# Fitting a nanobody to a bacterial YbhB/YbcL protein

A methionine in a loop of the target, a bacterial Raf kinase inhibitor-like protein of the YbhB/YbcL family, sits among several side chains of the starting nanobody. All structures and binding effects here come from computation, not experiment.

Target: METLTISSPGFSHGEAIPSRHTCDGDDTSPAIVIAKVPQATQSLALVMDDPDAPMGDWVHWVVWNIPPQTREIPEHGLPPKAVQGKNDWHRNSYGGPCPPSGTHRYFFRVYALDTVLKLGSSTTKGDLERAMQGHVLGKGELMGTYKRR

Starting nanobody: QVQLVESGGGLVQAGDSLRVSCAGSGFTFSLYDLGWFRQAPGKEREFVASIRISGTLNYADSVRGRFTISRDNAESMMYLQMNSLKPEDTAVYYCAADDVNPGSRRRRANTFYWGQGTQVTVSS

Folding the sequences together gives this model.
């Protein structure tokens, strides 16, 4: 299991996510920079979630079939062929931080896979994780925080 | 008007099992995330377990492997099966419902609907 390096030009690991990526701003996805991708990688997947939500993990973004050569997922966008699944608002999109109280942690996790996935538009984080079993070559993590003003 | 009514609490011995239930009315049960919280005397209410519309399950670390949450949308019932009970599980157990319909991207803890609670007491 190799470790990918995941970063964003908008914030460093452990720092506040800029408000433009949250419900207090434009609610657009941050750019995600991906490095140290294993050579055998056939696709990448991304999951963003909040473990600090009142009823447990809240899923903000589910993405798979990101091309293996991708080194940056653009702000407010995705590379060609990437597919989005259902977040916990039941939308096939990014949803930004919007914690009801306090400071929450938001984890962006990227997985390097040895296959391309065949999944439908109703795919959830759980469905994606089940489809990735036995296919993960490496993973990486970026964490940002957010507190409503 | 959303209503949630818990039942099935009681006095049990450490190591016993108990099942508590939550009956919902006044809303479309299948459109809500559901959860169990508990509050011991003198402590803050804490999260126990949840089951999202998608079927995704979440458990507090203190109950993982011992408690099982489930929902029956057709009967508007949610359940918490509590096995291997410990004195530390003694609390009032509350069911909660969260409306996650379109436009609810802004989660607010004070928008949960709550039941009145059911007492679970575990003696040693």
């Amino acid at each position: 299991m190799e470790t990918l390096t995941i970063s964003s030009p908008g914030f460093s690991h452990g720092e506040a996510i800029p408000s433009r990526h949250t419900c207090d701003g434009d609610d657009t996805s941050p750019a995600i920079v991906i490095a140290k991708v294993p050579q055998a990688t056939q696709s990448l997947a991304l999951v963003m979630d909040d473990p600090d939500a009142p009823m447990g993990d809240w899923v903000h973004w589910v993405v798979w079939n990101i091309p293996p050569q991708t080194r940056e997922i653009p702000e407010h966008g995705l590379p060609p062929k990437a597919v989005q699944g259902k977040n916990d608002w039941h939308r096939n999109s990014y949803g930004g931080p919007c914690p009801p109280s306090g400071t929450h942690r938001y984890f962006f996790r990227v997985y390097a896979l040895d296959t391309v996935l065949k999944l439908g538009s109703s795919t959830t984080k759980g469905d994606l994780e089940r489809a990735m079993q036995g296919h993960v070559l490496g993973k990486g993590e970026l964490m940002g925080t957010y507190k409503r003003r | 008007q959303v209503q949630l009514v818990e039942s099935g609490g009681g006095l049990v011995q450490a190591g016993d099992s108990l099942r508590v239930s939550c009956a919902g009315s006044g809303f479309t049960f299948s459109l809500y995330d559901l959860g169990w919280f508990r509050q011991a005397p003198g402590k803050e209410r804490e999260f126990v377990a949840s089951i999202r519309i998608s079927g995704t399950l979440n458990y507090a670390d203190s109950v993982r492997g011992r408690f099982t949450i489930s929902r029956d949308n057709a009967e508007s019932m949610m359940y918490l099966q509590m096995n291997s009970l410990k004195p530390e599980d003694t609390a009032v157990y509350y069911c909660a419902a969260d409306d996650v319909n379109p436009g609810s991207r802004r989660r607010r803890a004070n928008t949960f609907y709550w039941g009145q609670g059911t007492q679970v007491t575990v003696s040693s």

Numbering is sequential along each chain rather than by an antibody scheme. Residues belong to the nanobody unless marked as the target's.

The methionine is target M55, contacted by framework residues F37 and F47, by S50 in CDR2, and by D98 and F112 in CDR3. Each design is compared with the reference, the best so far, which begins as the starting nanobody.

## Design 1

Problem: Do L34V and R106Y hurt predicted binding?

Solution: No, it is essentially unchanged, and the reference stays. CDR1 position 34 only grazes target M55 with either side chain. In CDR3, R106 packs against target C23 and hydrogen-bonds to its backbone, but lies near the like-charged target R148. Tyrosine merely brushes target C23 and C98, so relief from repulsion may offset the lost bond.

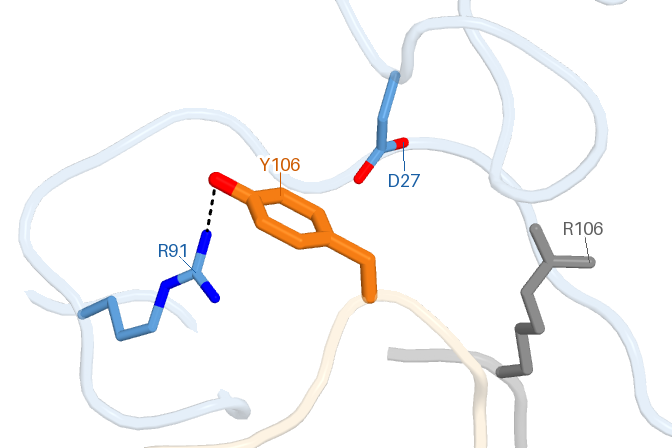
R106Y near target D27 and R91, with the old side chain gray, the new one orange and target residues blue. Here and below, any dashes link polar atoms that lie close in one sampled model; the text follows the consensus of the predictions, so the two can differ.

## Design 2

Problem: What affinity change is expected from S50R with F112Y?

Solution: A large decrease, so neither is kept. In the reference, S50 packs against target M55 and hydrogen-bonds to its backbone, while F112 rests on target P54 and M55. The variant has no reliable pose. A long, charged arginine or an added hydroxyl could disturb this largely nonpolar cluster.

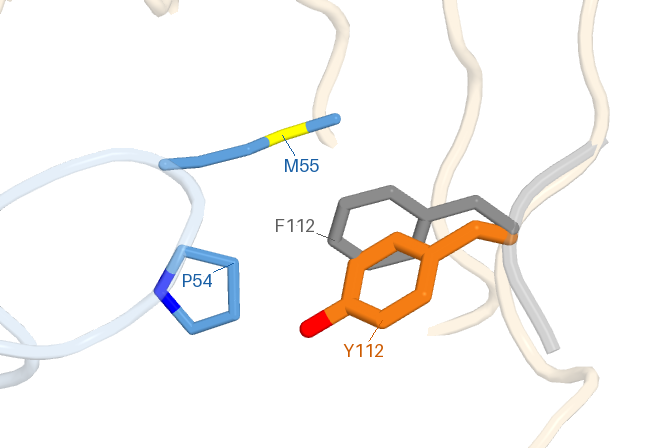
F112Y beside target P54 and M55, overlaid on the reference pose.

## Design 3

Problem: Is predicted binding increased, decreased or unchanged by G35I with R52K?

Solution: Greatly decreased, and both are dropped. G35 in CDR1 lies at the edge of target M55, where a branched side chain may not fit. R52 in CDR2 hydrogen-bonds to the backbone of target G56 and D57, packs on target W58 and forms a salt bridge with target D88. The variant cannot be placed confidently, leaving the cause open.

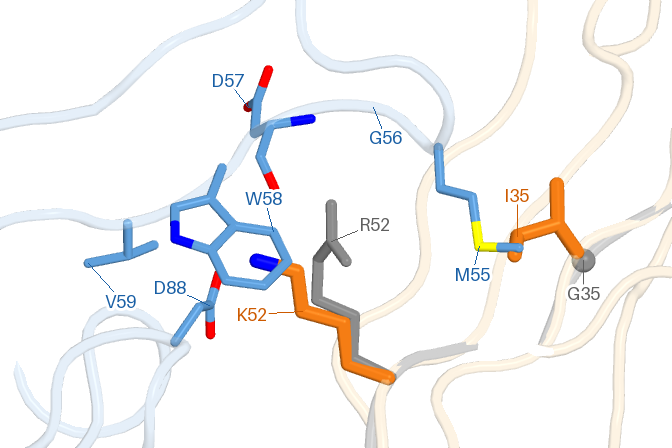
R52K and G35I by target M55, D57, W58 and D88, overlaid on the reference pose.

## Design 4

Problem: Should the pair I53W and F112S be avoided?

Solution: Yes, predicted binding drops sharply, and the reference stands. In CDR2, I53 packs on target H90. Tryptophan also reaches target K86 and T124 and hydrogen-bonds to target D88 and H90. The pose shifts, bringing G103 to target R91 and R107 to target C23. Serine, however, gives up the hold of F112 on target P54 and M55, a nonpolar contact these gains apparently cannot replace.

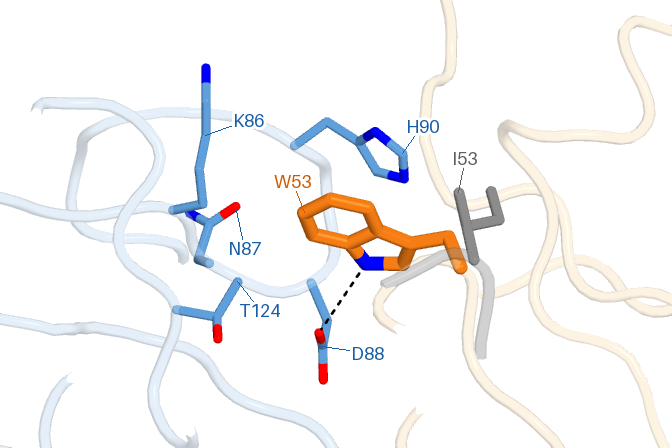
I53W among target K86, D88, H90 and T124.

## Design 5

Problem: After G35M and R106S, does modelled binding go down?

Solution: Yes, steeply, and neither is retained. No dependable pose emerges. Serine may forfeit the contacts of R106 with target C23, but design 1 tolerates losing most of them. Suspicion therefore falls on filling the space beside target M55 at position 35, as in design 3.

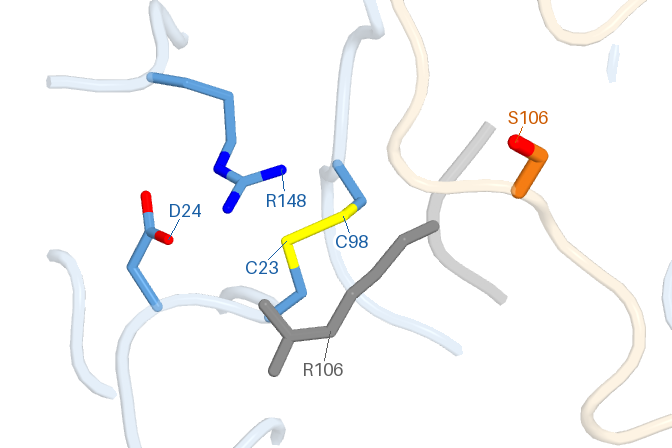
R106S near target C23, C98 and R148, overlaid on the reference pose.

## Design 6

Problem: What do you predict L34P and A109D do to target engagement?

Solution: Probably weaken it, so the reference is unchanged. Position 34 still grazes target M55, while aspartate in CDR3 loses the light touch of A109 on target P100. These small differences explain little. Proline, which lacks a backbone NH, may instead disturb the strand at the end of CDR1.

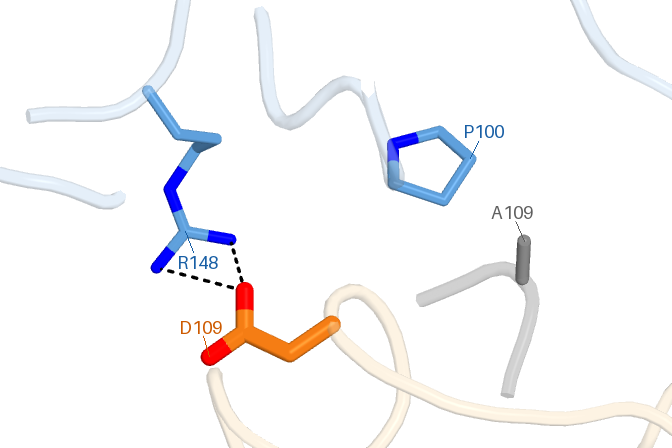
A109D near target P100 and R148.

## Design 7

Problem: Do R52K and R105K harm predicted binding?

Solution: No, it is about the same, and the reference remains. K52 keeps the salt bridge with target D88 and the bond to the target D57 backbone, but loses target G56 and W58. In CDR3, K105 abandons the packing on target W89 and the salt bridge with target D27, while escaping the like charge of target R91. Tolerance of R52K here points to G35I as the trouble in design 3.

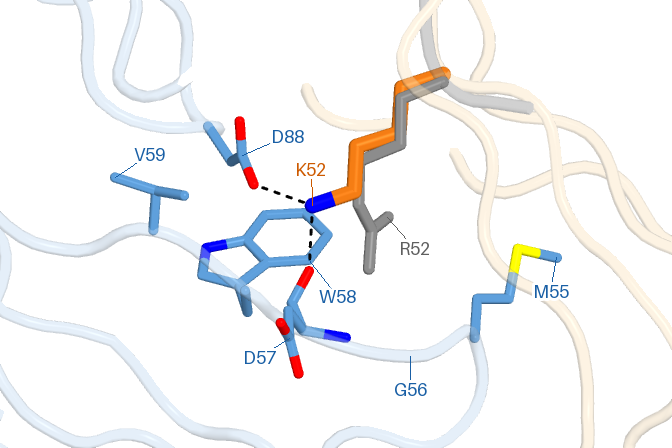
R52K beside target G56, D57, W58 and D88.

## Design 8

Problem: How is affinity expected to change with D98E and V100I?

Solution: It increases, and this becomes the reference. Each CDR3 side chain grows by one carbon. E98 extends from target M55 to W58, and I100 from target W58 to W89. The pose shifts: R107 gains a salt bridge with target D27 and a bond to the target G96 backbone, and A109 settles on target P100. Better coverage of the tryptophans plausibly helps, though neither mutation is tested alone.

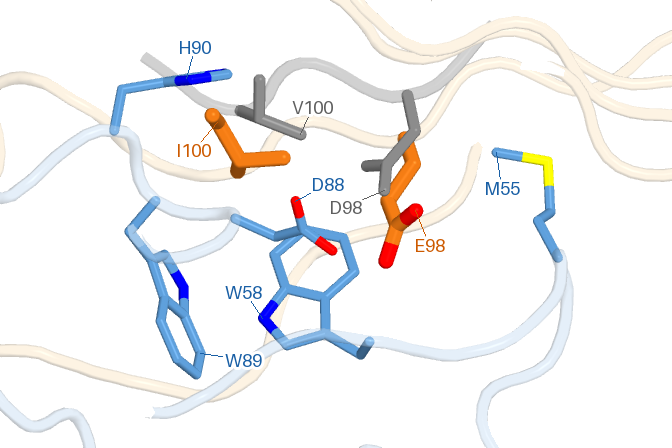
V100I and D98E against target M55, W58 and W89.

## Design 9

Problem: Do N58W, R108M and A109Y raise, lower or preserve predicted binding?

Solution: They roughly preserve it, and design 8 remains the reference. In CDR2, tryptophan adds target D57 to the contact N58 makes with target G56. Where R108 skims target C98, methionine packs on target W89, R91 and G95, and its backbone bonds to target D27. Position 109 moves from target P100 to C98. Meanwhile R107 loses target D27, W89 and G96, so gains and losses seem to cancel.

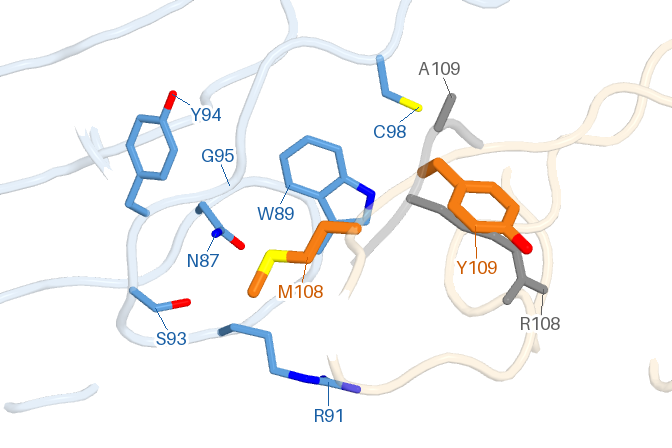
R108M and A109Y near target W89, R91, G95 and C98.

## Design 10

Problem: Is E98Y with N110L a combination to avoid?

Solution: Yes, modelled binding falls far, and both are discarded. Tyrosine packs on target M55 and W58, as glutamate does. In CDR3, leucine cannot make the hydrogen bond from N110 to target W89, and only skims target W89 and P100. R52 also loses a bond to the target M55 backbone, and A109 leaves target P100. The missing polar group or the bulkier ring could be responsible.

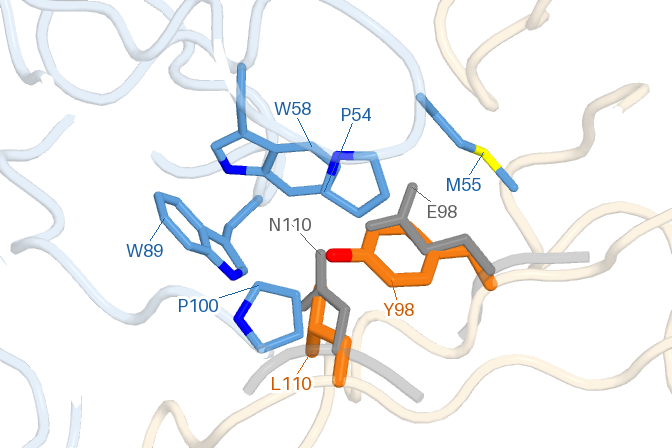
E98Y and N110L around target M55, W58, W89 and P100.

## Design 11

Problem: With D33E, L34P and N58L, does predicted binding decline?

Solution: Yes, greatly, and none carries forward. In CDR1, E33 packs on target W58, which D33 only brushes. Position 34 still grazes target M55, and position 58 still packs on target G56. R52 and R106 even gain contacts with target D88 and C23, respectively. The contacts do not explain the loss, but L34P, shared with design 6, is a suspect.

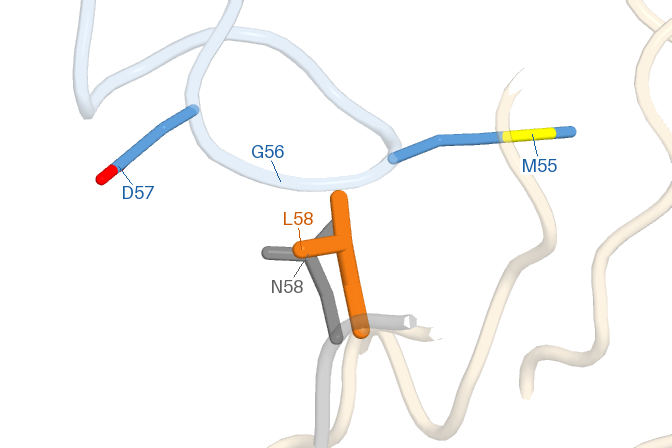
N58L beside target M55, G56 and D57.

## Design 12

Problem: What follows for target engagement from P102E and F112A?

Solution: Probably much weaker engagement, so design 8 stays. In CDR3, P102 has no lasting contact, whereas the E102 backbone bonds to target R91. Alanine gives up the packing of F112 on target P54, M55 and P100. E98 also loses target W58, and N110 its bond to target W89. As in design 4, the ring appears hard to spare.

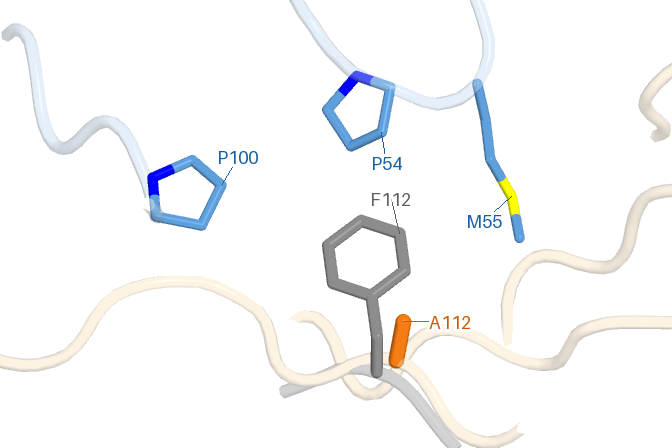
F112A facing target P54, M55 and P100.

## Design 13

Problem: Do R52F and T56R hurt predicted binding?

Solution: No, they help, giving a new reference. F52 trades arginine's bonds to the backbone of target M55, G56 and D57 for packing on target M55, and still contacts target W58. Nearby in CDR2, T56 makes no lasting contact, but R56 bonds to the target D57 backbone and pairs with target D88. The two seem to divide the work, with the ring covering nonpolar surface and the arginine supplying charge.

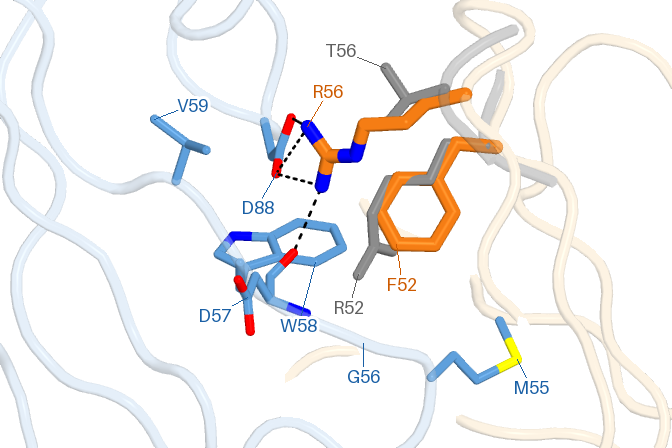
R52F and T56R by target M55, D57, W58 and D88.

## Design 14

Problem: What is the expected affinity change for L34F with S50N?

Solution: A large decrease, leaving design 13 as the reference. Position 34 still skims target M55, and N50 keeps serine's packing and backbone bond there. Yet F52 loses its contact with that methionine. Either larger side chain may crowd the cluster.

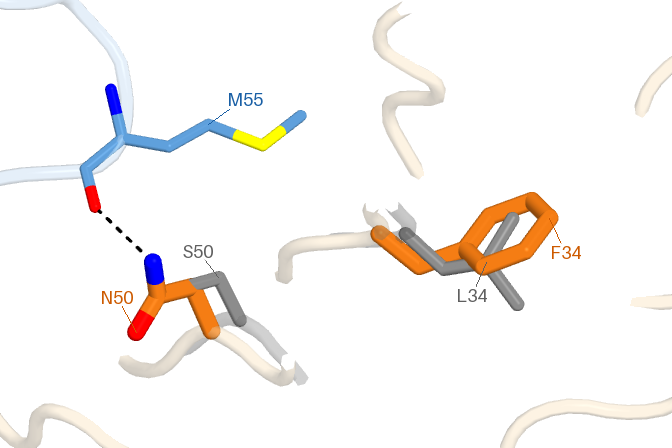
S50N and L34F around target M55.

## Design 15

Problem: Classify the predicted effect of D33N, A109P and T111K on binding: increased, decreased or unchanged?

Solution: Increased, and all three are kept. Where A109 packs on target P100, proline also reaches target C98 and R148 and may stiffen CDR3. N110 gains packing on target W58. Position 33 still only brushes target M55 and W58, and position 111 in CDR3 has no stable contact before or after. Proline shows the clearest change, but its contribution is not isolated.

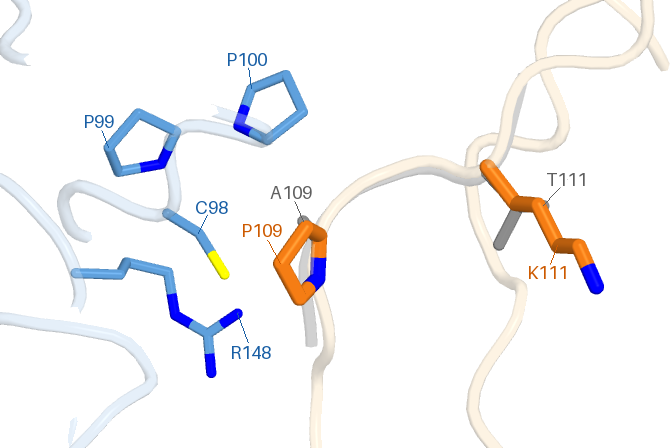
A109P and T111K near target C98, P100 and R148.

## What the predictions favor

Design 15 is the best overall, with a confidently modelled interface and far better predicted binding than the start. It carries D33N, R52F, T56R, D98E, V100I, A109P and T111K.

Final nanobody: QVQLVESGGGLVQAGDSLRVSCAGSGFTFSLYNLGWFRQAPGKEREFVASIFISGRLNYADSVRGRFTISRDNAESMMYLQMNSLKPEDTAVYYCAAEDINPGSRRRRPNKFYWGQGTQVTVSS

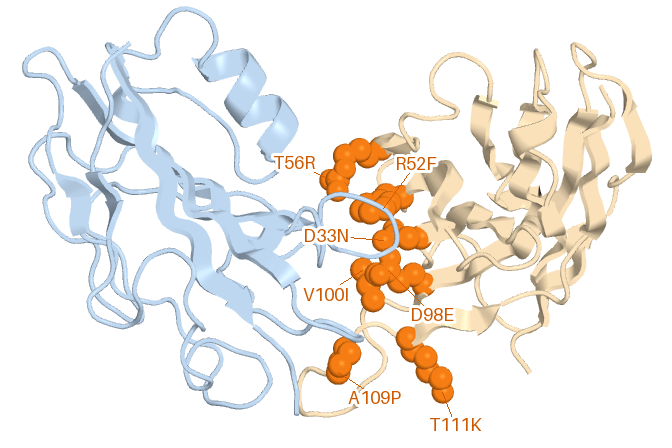
The final complex, with the target pale blue, the nanobody pale orange and the mutated side chains as orange spheres.

The predictions favor surrounding target M55 with aromatic rings at positions 37, 47, 52 and 112, alongside a small hydrogen-bonding serine at 50. The target's tryptophans, W58 and W89, suit the reach of E98 and I100 and the polar amide of N110. Proline at 109 fits the surface around target C98 and P100. Positive charge belongs opposite the target's aspartates, with R56 facing target D88 and R107 facing target D27.

Designs fare poorly when they enlarge G35 or S50, put proline or phenylalanine at 34, replace F112, or combine E98Y with N110L. Because these mutations always come with others, each warning is an inference. Added contacts alone are not enough, and the modelled gains all keep the cluster around target M55 intact.